Interviewer: The starting design is a 64-residue minibinder against a molybdopterin-binding protein from Halobacteria, or possibly one domain of it.

The target sequence is: MATDEADGGSGDGGDETADEDATDDEVIGAAVVTVSSTRSLEDDEPGDAVVSAFEDAGHELATRELIESGYDNVQSIVTRLVDRGDVDVVVTTGGTGVSPDDVTLEAISPLLDKELPAFGDLFTRLGYEEVGTGVLCTRTMAGVSDGVPIFCLPAHATATDLATTSIIVPEGPKLVSQAVGDRASPGEVEE

The starting binder is: QSEELKGRKKLIFDSEELKEKYLKVVEMLIKKGFKPLKNENGEYVLTAEERAMVKRAYRKYNRQ

Here is the predicted structure of the unmutated complex.
């Protein structure tokens, strides 16, 4: 890999501190996980909706994964993703219904330090407008694990697209910033 | 040793390029008073709060 034939670009300006005081939302890196034993990435409309929502908002897709349903599969991938330096938020789709194989929430819930129950309330409101009482059969969850927000969505492309564009992306950068704590900025280190 | 490192983890990287960018951010923070611990392999191991701080700095430095 060699973007590196550029002269080593070393010491040029690297000693200048970031002096931007703007409170602009930062570009965040999203990990998108599809939990399905039947889909492929080629046939993954819910995952496509999540990826598109983040990229259309100017954020980065850190990784996109497809895993088979299963408690250990879900817990293993999410545990690894929250430890990645380039992953600021994790969004899962699938495994949130009420069948015996729907174990995404059960696998992720033990990993959460904090839950965000307002997310489920908002999702249910949006879902009710789309499918009425049919929203009863969907489950969602949001929380924070080790400084990383995690959102678990159903495998329904329309509802997932709406939740991602209306809730997760608009609130994501602030939530990511808050999840890392009050003193996470380099400019806030006191002498 | 394991007591000092309790609850600390290293950040995982998919590429040496990403790792290098993060290490530059860590070095910048060290100049400002950050004092991270290293494991026996010489890798920085960070508390949850410290990992969050480094990731926030990375976003501001490398994703703007």
């Amino acid at each position: 890999m060699a973007t590196d034939e550029a002269d080593g670009g070393s010491g040029d300006g690297g000693d200048e501190t970031a002096d931007e005081d703007a409170t602009d939302d930062e570009v965040i890196g999203a990990a998108v996980v599809t939990v399905s034993s039947t889909r492929s990435l080629e046939d993954d409309e819910p995952g496509d909706a999540v990826v598109s929502a983040f990229e259309d908002a100017g954020h980065e897709l850190a990784t996109r994964e497809l895993i088979e349903s299963g408690y250990d599969n879900v817990q293993s991938i999410v545990t690894r993703l929250v430890d990645r330096g380039d992953v600021d938020v994790v969004v899962t789709t699938g495994g949130t219904g009420v069948s015996p194989d729907d174990v995404t929430l059960e696998a992720i819930s033990p990993l959460l330090d904090k839950e965000l129950p307002a997310f489920g309330d908002l999702f249910t409101r949006l879902g009710y407008e789309e499918v009425g009482t049919g929203v009863l059969c969907t489950r969602t969850m949001a929380g924070v694990s080790d400084g990383v927000p995690i959102f678990c969505l159903p495998a329904h492309a329309t509802a997932t697209d709406l939740a991602t564009t209306s809730i997760i992306v608009p609130e994501g950068p602030k939530l990511v910033s808050q999840a890392v704590g009050d003193r996470a900025s380099p400019g806030e280190v006191e002498e | 040793q394991s007591e000092e490192l309790k609850g600390r983890k290293k950040l995982i990287f998919d590429s040496e390029e990403l790792k290098e960018k993060y290490l530059k951010v860590v070095e910048m923070l060290i100049k400002k008073g950050f004092k991270p611990l290293k494991n026996e392999n010489g890798e920085y191991v960070l508390t949850a709060e410290e990992r969050a701080m480094v990731k926030r700095a990375y976003r501001k430095y490398n994703r703007q």

How does it sit?

Designer: A binder loop lies along target residues 83 to 85. Its Ile12 forms backbone hydrogen bonds with the target's Asp83 and Gly85, and its Leu11 rests on Gly85. Binder Lys9 makes salt bridges with target Asp83 and Asp146, and binder Asp14 pairs with target Arg84.

From the binder's second helix, Arg51, Arg59 and Arg63 reach acidic target side chains, Lys55 hydrogen-bonds to the target backbone, and Ala52 meets target Val180. All structures and outcomes here are computed predictions, not measurements.

Interviewer: What does Arg51→Ala do in the binder?

Designer: It is predicted to be deleterious. Arg51 forms a salt bridge with target Asp146, and alanine has neither the reach nor the charge for that. The mutant cannot be placed reliably on the target, which suggests that the pairing helps anchor the helix.

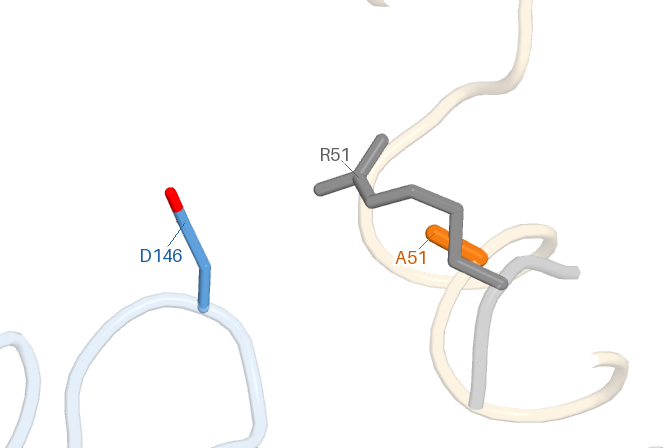
Arg51→Ala beside target Asp146, with the old side chain in gray, the new in orange and target residues in blue. Throughout, dashed lines are the polar contacts of just the one model drawn; only those that persist from model to model count as bonds in the text.

Interviewer: And Lys19→Tyr, in the first helix?

Designer: Predicted affinity increases, and this mutant becomes the running best. Neither lysine nor tyrosine keeps a consistent contact with the target here. The binder shifts its position, but the contacts do not explain the gain.

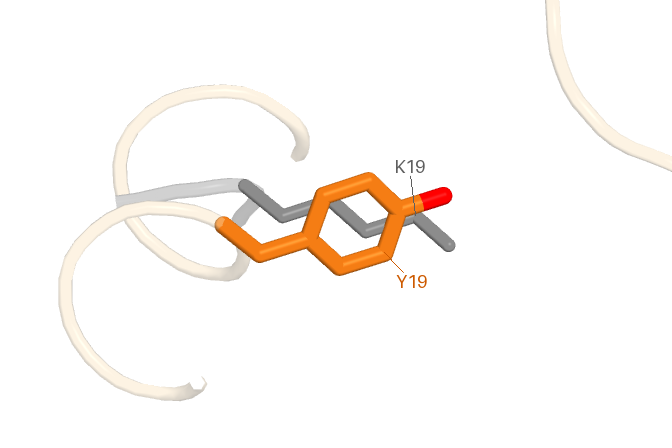
Lys19→Tyr, with no target residue near enough to be drawn.

Interviewer: What about Leu11→Val, Asp14→Leu and Gln64→Met together?

Designer: The predicted effect is strongly negative, with no dependable binding position. In the running best, Leu11 lies against target Gly85, Asp14 pairs with target Arg84, and the terminal Gln64 only grazes target Val27. Leucine at 14 removes a negative charge near target Glu65, but also gives up the salt bridge. That loss may matter, though the replacements cannot be judged separately here.

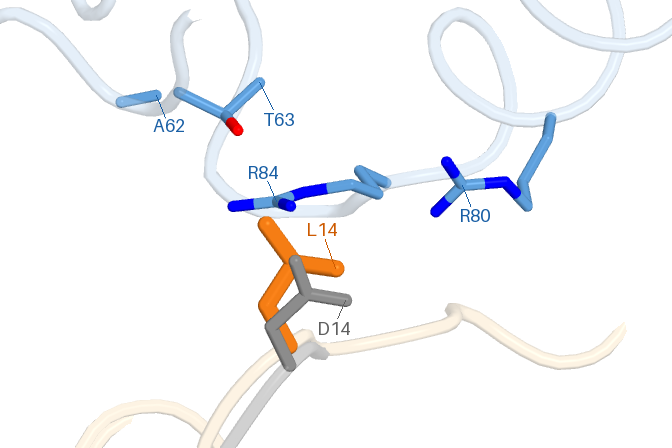
Asp14→Leu laid onto the earlier design's pose, near target Ala62, Thr63, Arg80 and Arg84.

Interviewer: How does Lys55→Asn fare?

Designer: It is predicted to bind much more weakly. Lys55 extends from the second helix across target Gly85 and hydrogen-bonds to the backbone of target Val87. Asparagine can donate hydrogen bonds too, but it is probably too short for this gap, and it offers the acidic surroundings no positive charge. The mutant's placement is uncertain.

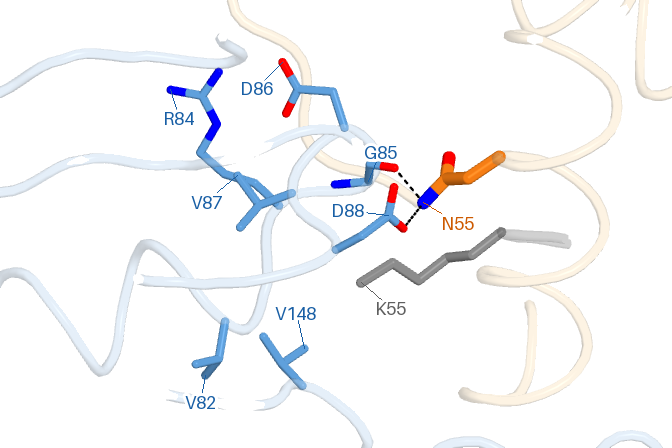
Lys55→Asn among target residues including Gly85, Val87 and Asp88.

Interviewer: What happens with Arg59→Leu, one helical turn along?

Designer: Predicted affinity decreases sharply, and no convincing complex emerges. Arg59 forms salt bridges with target Glu26 and Asp88 while leaning on target Ile28. Leucine could in principle suit the isoleucine, but it cannot pair with the acids, so a hydrophobic side chain alone seems insufficient.

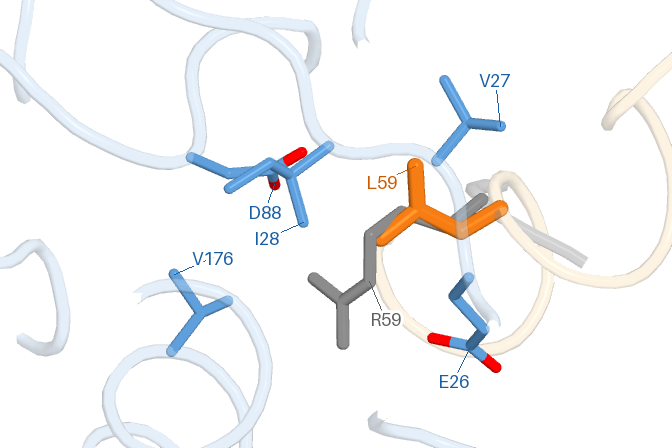
Arg59→Leu laid onto the earlier design's pose, near target Glu26, Ile28 and Asp88.

Interviewer: Back in the loop, what of Leu11→Tyr, Ile12→Gln and Asp14→Phe?

Designer: The combination is predicted to be very damaging, and the binder has no clear resting place. Ile12 ordinarily nestles against target Asp83 and Arg84. Glutamine could still make its backbone hydrogen bonds, but the bulky rings on either side may crowd the loop, and phenylalanine cannot form the salt bridge to target Arg84. Any of these changes could contribute.

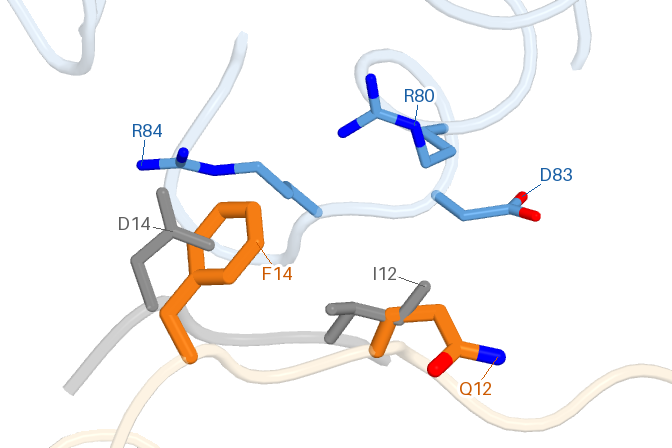
Ile12→Gln and Asp14→Phe beside target Arg80, Asp83 and Arg84.

Interviewer: And Ile12→Glu with Arg51→Lys and Arg56→Lys?

Designer: This mutant is predicted to bind more weakly. The binder shifts, yet Glu12 keeps the backbone bonds and packing that isoleucine makes. Lys51 still pairs with target Asp146 and also reaches target Asp83 and the Val82 backbone. Position 56 exchanges glancing contact with target Glu26 and Val180 for packing against Pro186.

The contacts show no obvious cause. A new negative charge beside target Asp83 may be unfavorable, but this mutant does not isolate it.

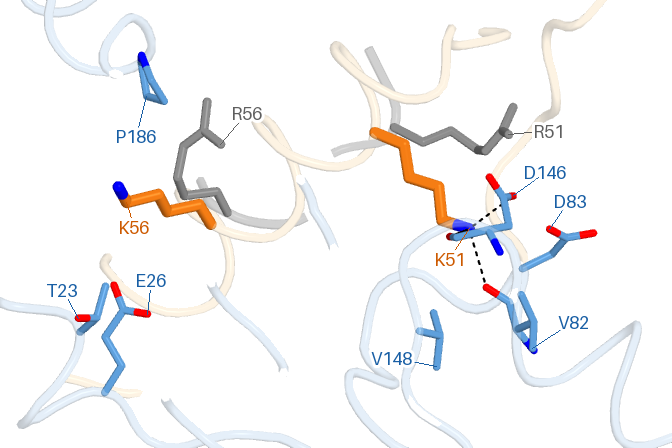
Arg56→Lys and Arg51→Lys with target residues including Glu26, Asp83, Asp146 and Pro186.

Interviewer: What follows from Ile12→Asn, Arg56→Gln and Arg59→Phe?

Designer: They are predicted to be strongly deleterious, leaving the binding position unresolved. The loop loses a hydrophobic side chain, and the helix loses positive charge facing an acidic surface. Removing Arg59's salt bridges to target Glu26 and Asp88 is a plausible contributor, given the result with leucine there.

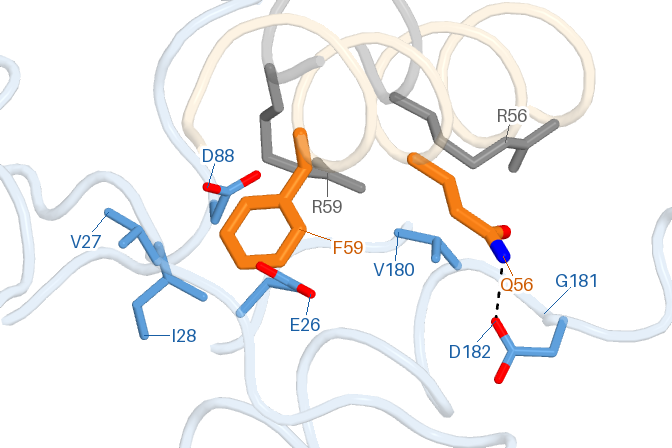
Arg56→Gln and Arg59→Phe near target Glu26, Ile28, Asp88 and Val180.

Interviewer: What does Leu11→Val do by itself?

Designer: Its predicted effect is negative. Leucine sits against target Gly85, whereas valine only skims target Asp83, Arg84 and Gly85, and the binder moves. Glycine has no side chain to meet a partner halfway, so leucine's extra length probably helps. The loss is smaller than in the earlier triple mutant containing Val11, suggesting that the other replacements add harm there.

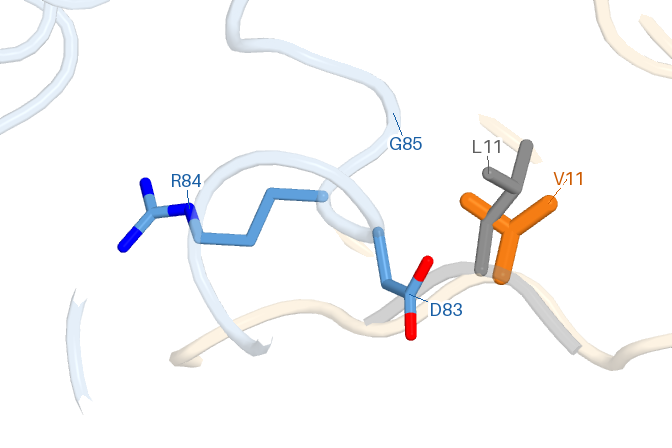
Leu11→Val beside target Asp83, Arg84 and Gly85.

Interviewer: How about Met28→Leu, Thr47→Asp and Ala48→Leu?

Designer: Together they are predicted to be beneficial, and all three join Tyr19 in the running best. In the second helix, Ala48 hardly reaches target Asp146, while Leu48 settles against target Val180. Position 28 in the first helix and position 47 in a loop make no persistent target contact before or after.

The binder also shifts. Its Arg59 gains contact with target Val27 but loses the Glu26 salt bridge and its packing against Asp88, and its Arg63 leaves Val27. The hydrophobic contact from Leu48 is an appealing explanation, but the credit belongs to the set.

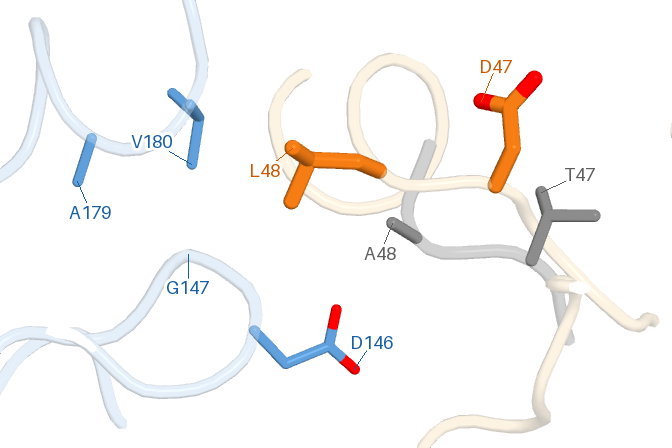
Ala48→Leu and Thr47→Asp with target Asp146, Gly147, Ala179 and Val180.

Interviewer: On that background, what about Lys9→Arg, Arg51→Gln and Arg59→Phe?

Designer: Predicted affinity decreases greatly, and the mutant has no trustworthy fit. In the running best, Lys9 and Arg51 share target Asp146, while Arg59 now pairs with target Glu60 and Asp88 and hydrogen-bonds to the Asp86 backbone. Position 9 keeps its charge, but glutamine and phenylalanine cannot form salt bridges. This agrees with the earlier losses on removing the charge at 51 or 59.

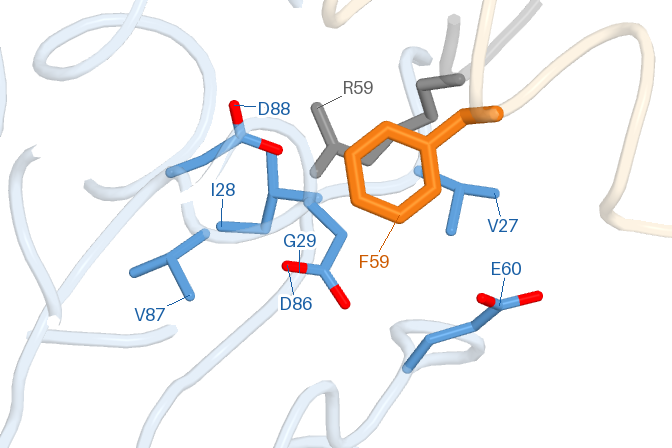
Arg59→Phe among target residues including Val27, Ile28, Glu60, Asp86 and Asp88.

Interviewer: And Tyr58→Leu, in the second helix?

Designer: It is predicted to bind more tightly and becomes the running best. Tyr58 lies against target Asp86, whereas leucine only brushes target Gly85. Around it, binder Leu18 comes into contact with Asp86 as binder Phe13 loses that contact, and binder Arg63 gains packing with target Val27 and a salt bridge with Glu60. The smaller side chain may help by letting other residues settle better.

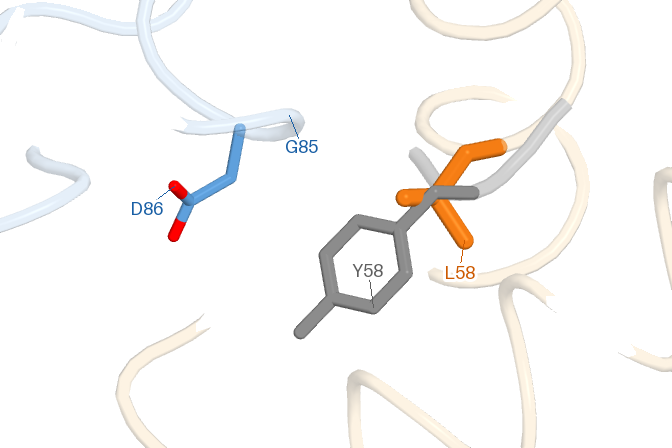
Tyr58→Leu beside target Gly85 and Asp86.

Interviewer: What do Leu11→Asn, Ile12→Asp and Arg63→Phe do?

Designer: They are predicted to be highly damaging, with no reliable arrangement on the target. Leu11 and Ile12 cover target Arg80 and residues 83 to 85. Both become polar, and Asp12 would bring a like charge toward target Asp83. Phe63 also gives up the salt bridge with target Glu60. The share of each replacement is unknown.

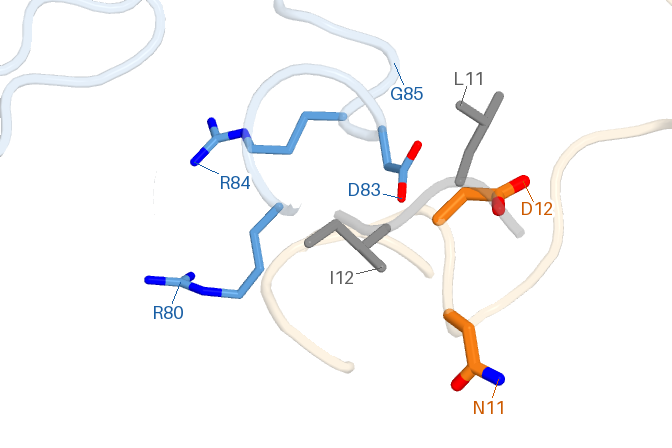
Ile12→Asp and Leu11→Asn near target Arg80, Asp83, Arg84 and Gly85.

Interviewer: What about Lys9→Arg alone?

Designer: It is predicted to be deleterious. Arginine keeps the salt bridges to target Asp83 and Asp146 but loses lysine's packing against Asp83. The binder shifts, and its Arg51 leaves target Asp146 for Asp83 and the Val82 backbone. Charge alone appears not to be enough, perhaps because arginine's broader tip disturbs how the binder's side chains share these acids.

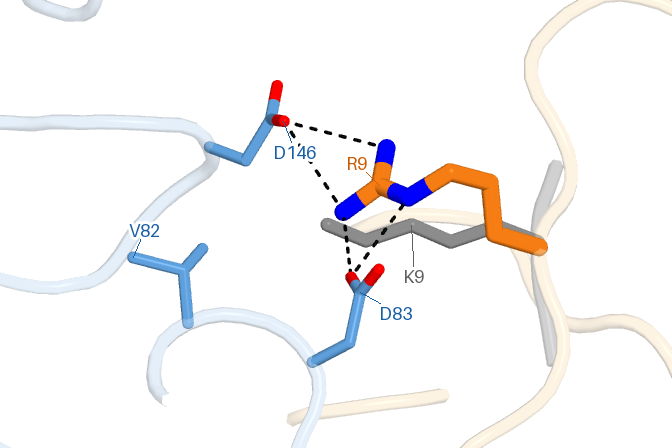
Lys9→Arg with target Val82, Asp83 and Asp146.

Interviewer: And Phe13→Leu, in the same loop?

Designer: The predicted effect is strongly negative. Phe13 rests on target Gly85, which leucine scarcely reaches. Binder Asp14 also ceases to sit near target Glu65, which should, if anything, ease repulsion. The flat ring may cover the exposed backbone better or support the loop's shape, but these small contact changes do not fully explain so large a loss.

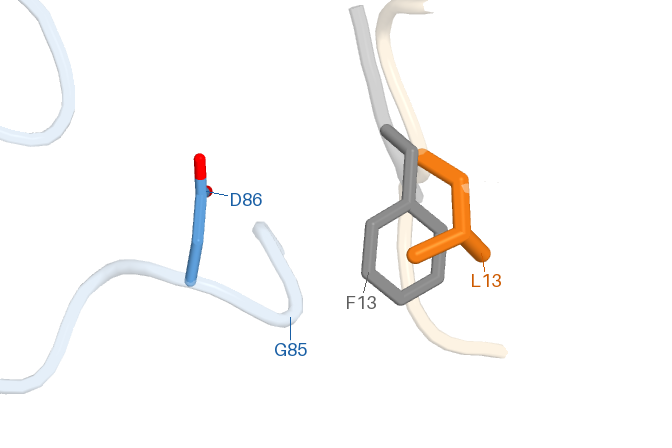
Phe13→Leu beside target Gly85 and Asp86.

Interviewer: Which design is best overall?

Designer: The one carrying Lys19→Tyr, Met28→Leu, Thr47→Asp, Ala48→Leu and Tyr58→Leu. It is predicted to bind far more tightly than the start, and its interface is modelled with confidence.

Its sequence is: QSEELKGRKKLIFDSEELYEKYLKVVELLIKKGFKPLKNENGEYVLDLEERAMVKRALRKYNRQ

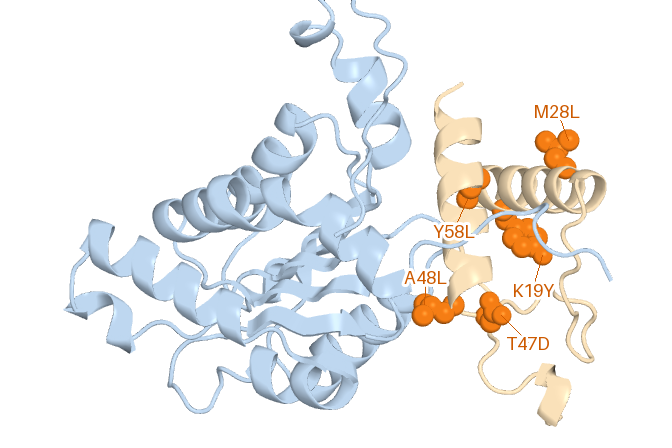
The whole final complex, with the target in pale blue, the binder in pale orange and the side chains that differ from the start as orange spheres.

Interviewer: So what does this target want from a binder?

Designer: The predictions favor a loop fitted closely to target residues 83 to 85, with Ile12 making backbone hydrogen bonds and with leucine at 11 and phenylalanine at 13 covering target Gly85. Binder Asp14 supplies an acidic partner for target Arg84. Around this patch, they favor long, positively charged binder side chains: Lys9 and Arg51 at target Asp146, Lys55 and Arg59 at target Asp88 and the nearby backbone, and Arg63 at target Glu60. The evidence for positions 12, 14 and 63 is less direct, since they change only in combinations.

They also favor leucine over tyrosine at binder position 58, tyrosine at 19 for unclear reasons, and the set of replacements that puts Leu48 against target Val180. They argue against shrinking the side chains at 11 or 13, removing the positive charge at 51, 55 or 59, and treating lysine and arginine as interchangeable at 9.